Researcher: The target is a CARD domain-containing protein from Serrasalmidae, the piranha family, possibly just one domain of it. The binder is a nanobody, and both chains are numbered sequentially.

Target: MVSYLISCCLQSKVFAPKNFVDSIRDQLIQRVSLVMPLADVLKSKEMLQKEAYAIIKAEKTPQDKMRALYDALDTEGRAAKAAFYEALKDQNPHLVKELVNGKIMRNWGQDSACYRKQMLK

Starting nanobody: QVQLVESGGGLVQPGGSLRLSCAASGFTFSEYAMSWVRQAPGEGFEWVSSIDNKGTIKDGDSAKGRFTTSRDDAKNTLYLQMSNLQPEDTGVYYCATPDEVTADGIEFSWGQGTQVTVSS

Where is the site?

Modeller: Mainly on helices, one carrying the target's Lys97, Asn101, Ile104 and Trp108, others its Phe20 and Tyr85. All the structures and outcomes here are computed, and none is measured.

Researcher: Take S35Y with A103V. In the binder, CDR1's Ser35 touches target Trp108, while CDR3's Ala103 rests against target Val21, Ala82 and Tyr85 and makes backbone hydrogen bonds with Phe20 and Val21.

Modeller: That variant scores far below the starting design, which remains the baseline. No reliable pose emerges. A bulky ring or a branched valine may crowd the interface, but the effects cannot be separated.

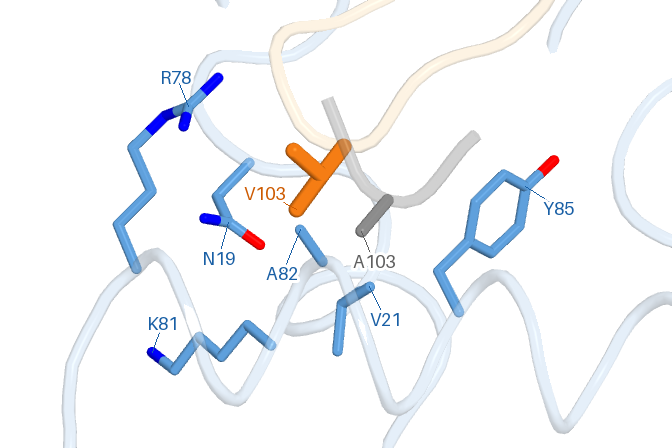
A103V near target Val21, Ala82 and Tyr85, with the old side chain gray, the new one orange and target residues blue. Only one of the repeated predictions is pictured each time, with dashes for its possible hydrogen bonds; the discussion ignores those that don't recur across predictions.

Researcher: What about N53Q and F108S? The binder's Asn53, in CDR2, grazes target Asn101, and its Phe108, in CDR3, lies against target Ile104 and Trp108.

Modeller: The modelled interface improves, and both changes enter the baseline. The longer Gln53 packs against and hydrogen-bonds to target Asn101. Ser108 makes little contact, but binder Ile106 now meets target Phe20, Val100 and Lys103, so losing the ring may let CDR3 resettle.

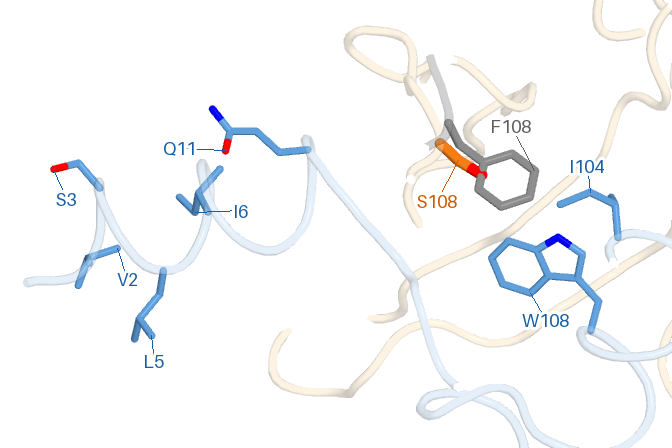
F108S with target Gln11, Ile104 and Trp108.

Researcher: And A103S with G105P? Binder Ala103 still sits by target Val21, Ala82 and Tyr85, and Gly105 in the same loop only brushes target Phe20.

Modeller: A large predicted loss, with no dependable pose, so the baseline stands. Proline may forbid a backbone shape that glycine allows, though the serine could contribute.

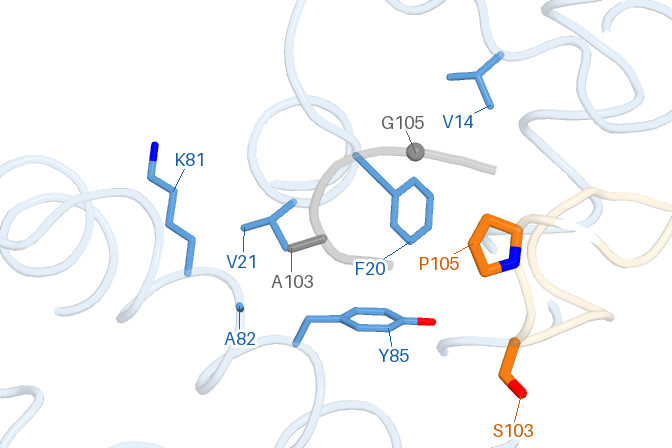
A103S and G105P laid onto the earlier pose, near target Phe20, Val21 and Tyr85.

Researcher: P98L and T102D are also in CDR3. Binder Pro98 contacts target Val100 and Ile104, while Thr102 skims target Phe20 and Tyr85.

Modeller: Together they are expected to hurt badly, and neither is kept. The binder has no convincing placement. Proline may brace the loop, and aspartate may be unwelcome beside aromatic rings.

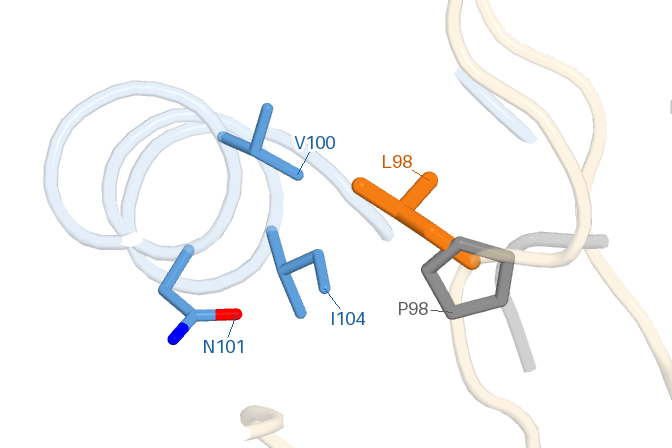
P98L beside target Val100, Asn101 and Ile104.

Researcher: How does Y32W fare alone? Tyr32, in the binder's CDR1, leans on target Lys97.

Modeller: It is predicted to bind better and becomes the baseline. Trp32 keeps that contact and reaches target Val100, probably because its larger ring covers more nonpolar surface. As a lone change, it earns the credit.

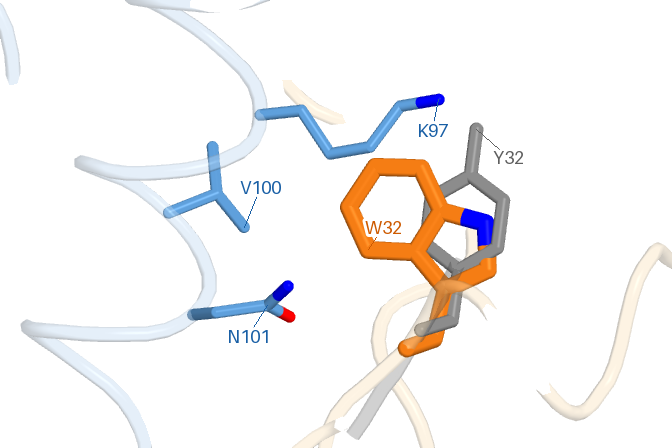
Y32W with target Lys97, Val100 and Asn101.

Researcher: Suppose W32N replaces that ring, alongside I106L. Binder Ile106, in CDR3, touches target Phe20, Val100 and Lys103, with a backbone hydrogen bond to Phe15.

Modeller: This scores below the baseline and is dropped. Asn32 hydrogen-bonds to target Lys97 but leaves Val100, and Leu106 moves toward target Pro17 and Ile104. The pose shifts, and binder Glu31 loses its salt bridge to target Lys97. One polar link seems a poor substitute for the ring's packing.

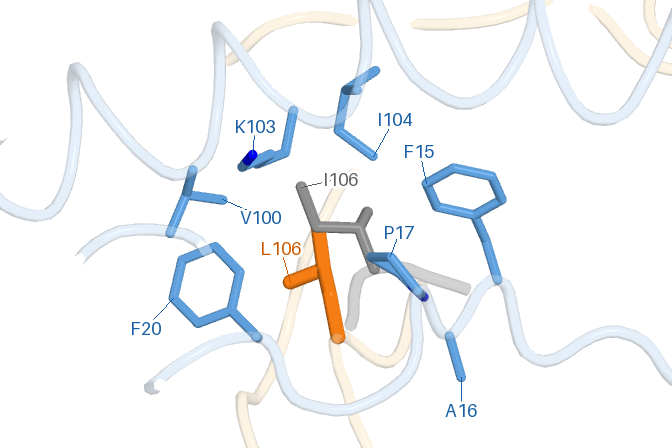
I106L among target Pro17, Phe20, Val100 and Ile104.

Researcher: What of D99N and V101I in CDR3? Binder Asp99 has no stable target contact, while Val101 nestles against target Phe20, Tyr85 and Val100.

Modeller: The modelled interface deteriorates, so both are discarded. Ile101 keeps the same partners and Asn99 still has none. Binder Ile106 loses target Lys103, but other contacts appear, leaving no clear explanation.

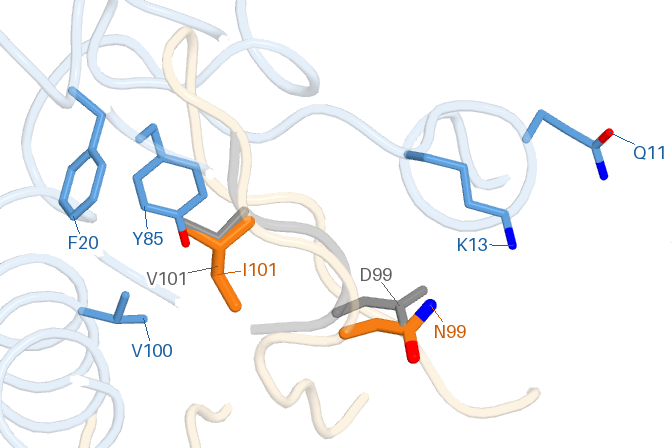
V101I and D99N with target Phe20, Tyr85 and Val100.

Researcher: Consider A33P with S108K. The binder's Ala33, in CDR1, touches target Asn101 and Ile104 and hydrogen-bonds to Asn101 through its backbone. Its Ser108 now shares a backbone hydrogen bond with target Lys13.

Modeller: The pair is predicted to bind far worse and is set aside. Pro33 keeps the packing but loses the hydrogen bond, plausibly because proline has no backbone NH. Lys108 swaps target Lys13 for Trp108, and in the shifted pose binder Trp32 leaves target Val100.

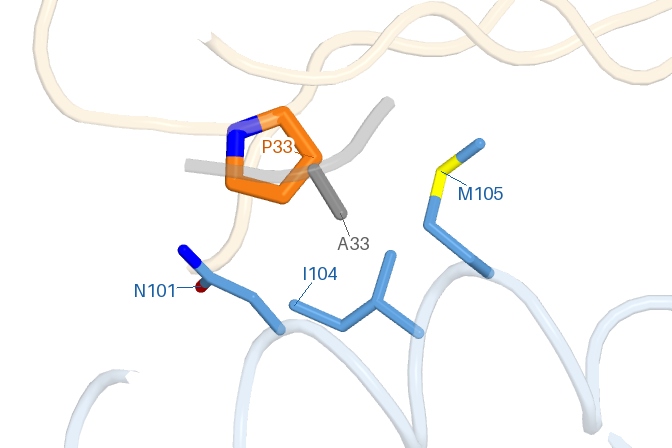
A33P beside target Asn101, Ile104 and Met105.

Researcher: What happens with E31G and I106E? Glu31, in the binder's CDR1, forms a salt bridge with target Lys97 and a backbone hydrogen bond to Asn101. Binder Ile106 lies on target Phe20, Val100 and Lys103.

Modeller: They are expected to hurt, leaving the baseline unchanged. Gly31 retains only the backbone bond, and Glu106 finds no lasting partner. The pose shifts and binder Val101 loses its packing. Removing a charge pair and putting charge on a nonpolar patch could each be costly.

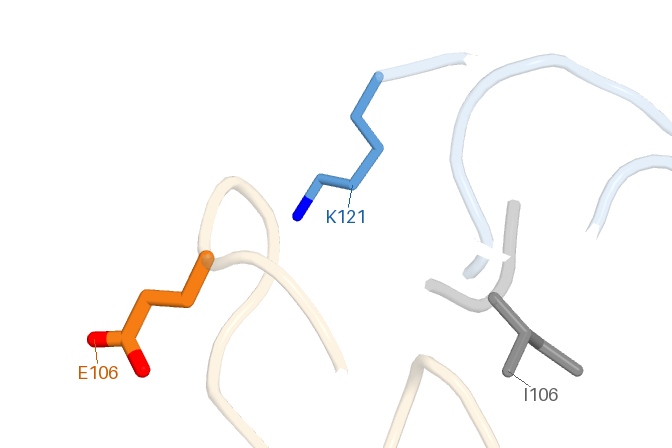
I106E with target Lys121, the earlier binder laid onto the new pose.

Researcher: And I106Y with S108W? These replace the binder's isoleucine by target Phe20 and its serine bonded to target Lys13.

Modeller: That is a predicted loss, and neither carries forward. Tyr106 contacts target Pro17, Phe20 and Lys103 and hydrogen-bonds to Asn107, while the new tryptophan meets target Ser12, Ile104 and Trp108. The pose shifts and both backbone bonds go, so the rings may displace the loop.

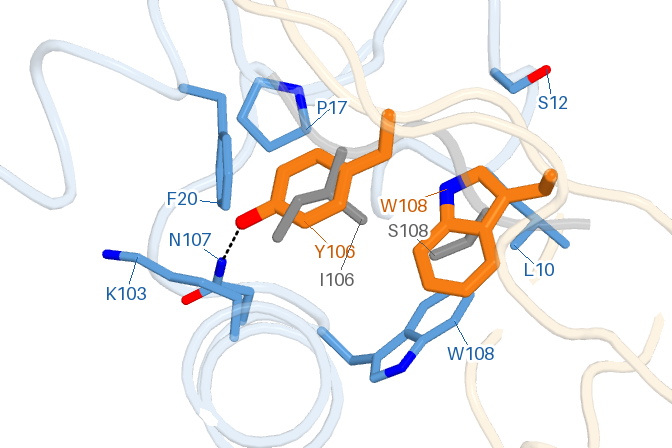
I106Y and S108W with target Pro17, Phe20, Lys103 and Trp108.

Researcher: How about I106K with E107G? Binder Ile106 has those same partners, and its neighbour Glu107 touches target Val14.

Modeller: The variant scores below the baseline, which stays. The binder adopts a different pose, where neither new residue holds a contact. Lysine probably suits the nonpolar patch poorly, and glycine may loosen the loop.

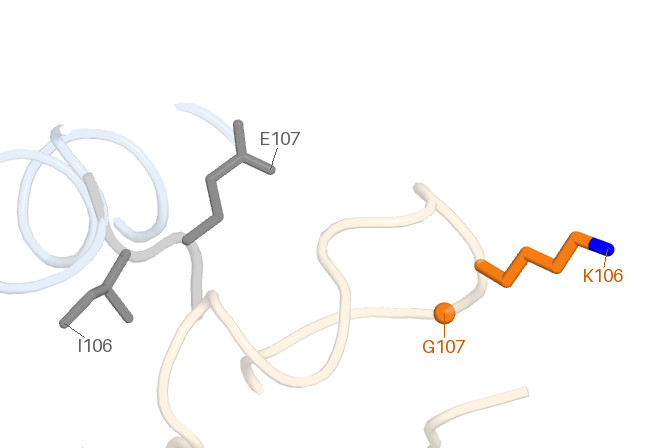
I106K and E107G, the earlier binder laid onto the new pose, with no target residue near enough to draw.

Researcher: Take A103N and S108Y. Binder Ala103 contacts target Val21, Ala82 and Tyr85, and Ser108 has its backbone link to target Lys13.

Modeller: This pair is expected to help and forms the new baseline. Asn103 keeps that packing and hydrogen-bonds to target Asn19 and the backbone of Phe20 and Val21. Tyr108 lies against target Ile104 and Trp108. The pose shifts, and binder Val101 trades packing on target Phe20 and Tyr85 for a hydrogen bond to Tyr85. The amide seems well matched to exposed backbone, though either change could drive the gain.

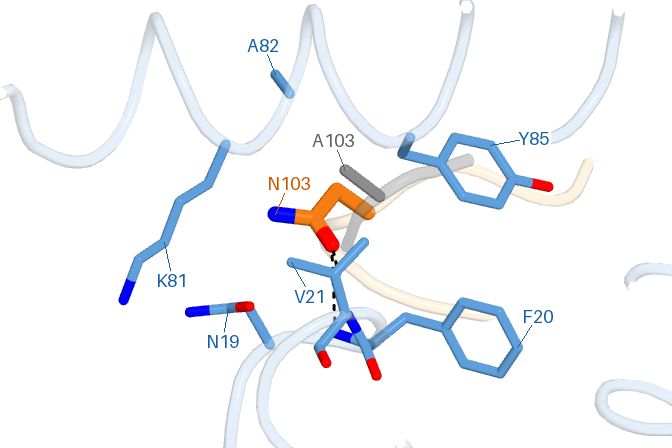
A103N with target Asn19, Phe20, Val21 and Tyr85.

Researcher: What do S35I and I57T do? Binder Ser35 touches and hydrogen-bonds to target Trp108, while Ile57, in CDR2, grazes target Met105.

Modeller: They bring a predicted gain, and both are kept. Ile35 gives up the hydrogen bond but packs against target Ile104 as well as Trp108. As the pose shifts, the binder's framework Trp47 reaches target Tyr115. Thr57 remains peripheral, so better nonpolar filling at 35 is the likelier cause.

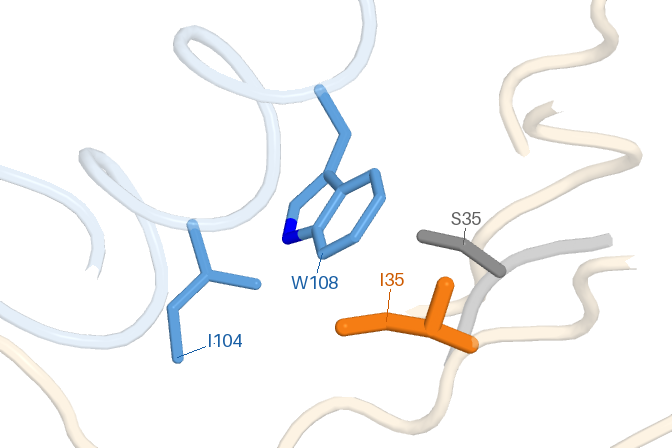
S35I with target Ile104 and Trp108.

Researcher: Suppose I35S restores the serine, together with N103Y. Binder Ile35 covers target Ile104 and Trp108, and Asn103 bonds to the backbone of target Phe20 and Val21.

Modeller: The modelled interface deteriorates, and the baseline holds. Ser35 regains its hydrogen bond but loses target Ile104. Tyr103 adds target Arg78 and Lys81, yet the pose shifts and framework Phe45 and Trp47 leave target Tyr115. Gains at one end may be paid for at the other.

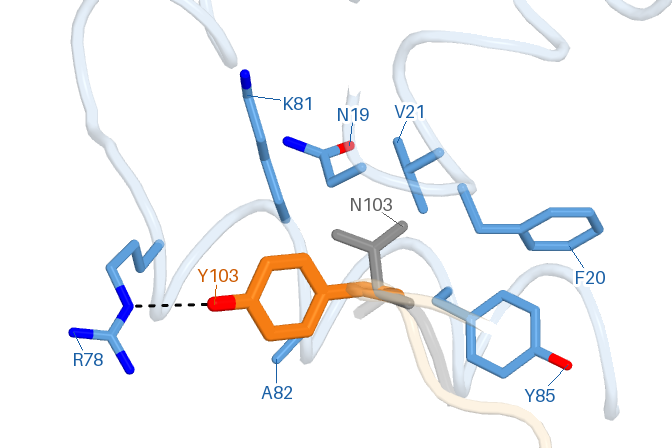
N103Y with target Val21, Arg78, Lys81 and Tyr85.

Researcher: And T57M with Y108G? Binder Thr57 skims target Met105. Binder Tyr108 packs against and hydrogen-bonds to target Trp108, with a backbone bond to Gln118.

Modeller: The variant scores far below the baseline and is dropped. Met57 stays marginal, Gly108 holds no contact, and the shifted pose takes binder Asn103 off target Tyr85. Serine served at 108 earlier, so the cost may reflect glycine's flexibility or this pose's reliance on tyrosine.

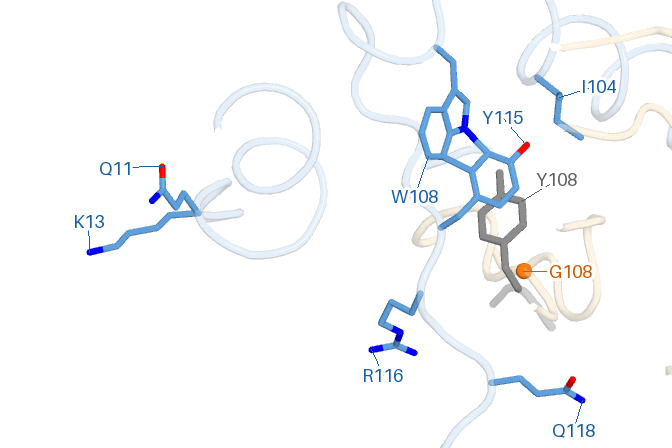
Y108G with target Ile104, Trp108 and Gln118.

Researcher: What about I106L with E107K? Binder Ile106 now rests on target Phe15 and Ile104, and Glu107 brushes target Gln118.

Modeller: It is predicted to bind worse, so neither is retained. Leu106 keeps only target Ile104, Lys107 has no steady partner, and the pose shifts, parting binder Phe45 from target Tyr115. Isoleucine's shape may matter, as may reversing a charge near a basic stretch of the target.

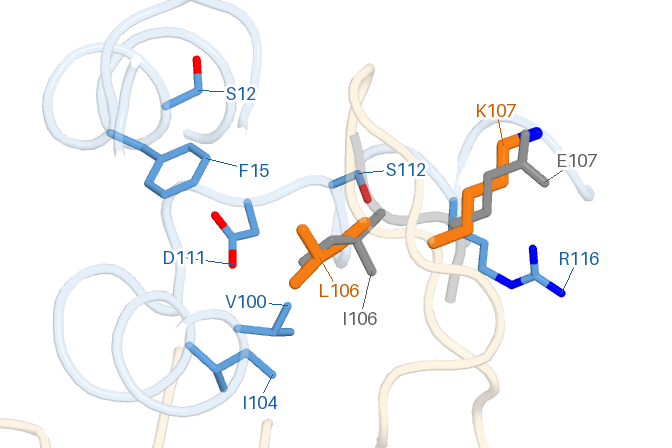
I106L and E107K with target Phe15, Ile104 and Arg116.

Researcher: Which design is best overall?

Modeller: The one carrying Y32W, S35I, N53Q, I57T, A103N and F108Y, the last by way of serine. It scores far above the start, with a confidently predicted interface.

Final nanobody: QVQLVESGGGLVQPGGSLRLSCAASGFTFSEWAMIWVRQAPGEGFEWVSSIDQKGTTKDGDSAKGRFTTSRDDAKNTLYLQMSNLQPEDTGVYYCATPDEVTNDGIEYSWGQGTQVTVSS

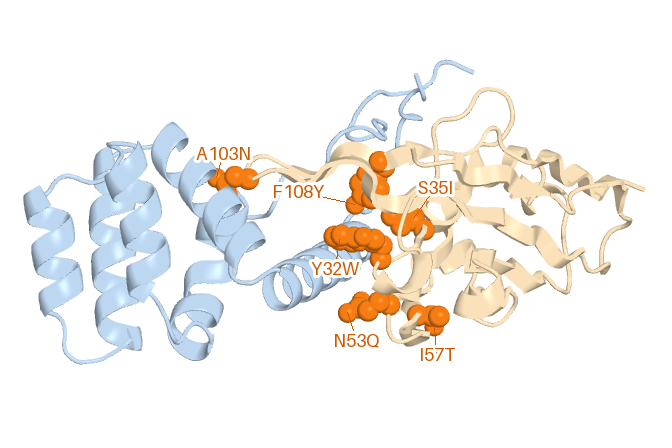
The final complex, target pale blue and binder pale orange, with side chains that differ from the start as orange spheres.

Researcher: So what does this target want?

Modeller: The predictions favor nonpolar cover over target Val100, Ile104 and Trp108, from binder Trp32, Ile35, Pro98, Val101, Ile106 and Tyr108, with framework Phe45 and Trp47 reaching target Tyr115. Polar partners complete the fit: binder Glu31 for target Lys97, Gln53 and the Ala33 backbone for target Asn101, Asp104 for target Arg78, and Asn103 for the backbone of target Phe20 and Val21.

They disfavor proline at binder 33 or 105, glycine at 31 or 108, and tyrosine at 35 or 103. Every variant replacing binder Ile106 also scores lower, whether with a charge, a ring or leucine. Apart from Trp32, these preferences rest on paired changes or modelled contacts, so each is tentative.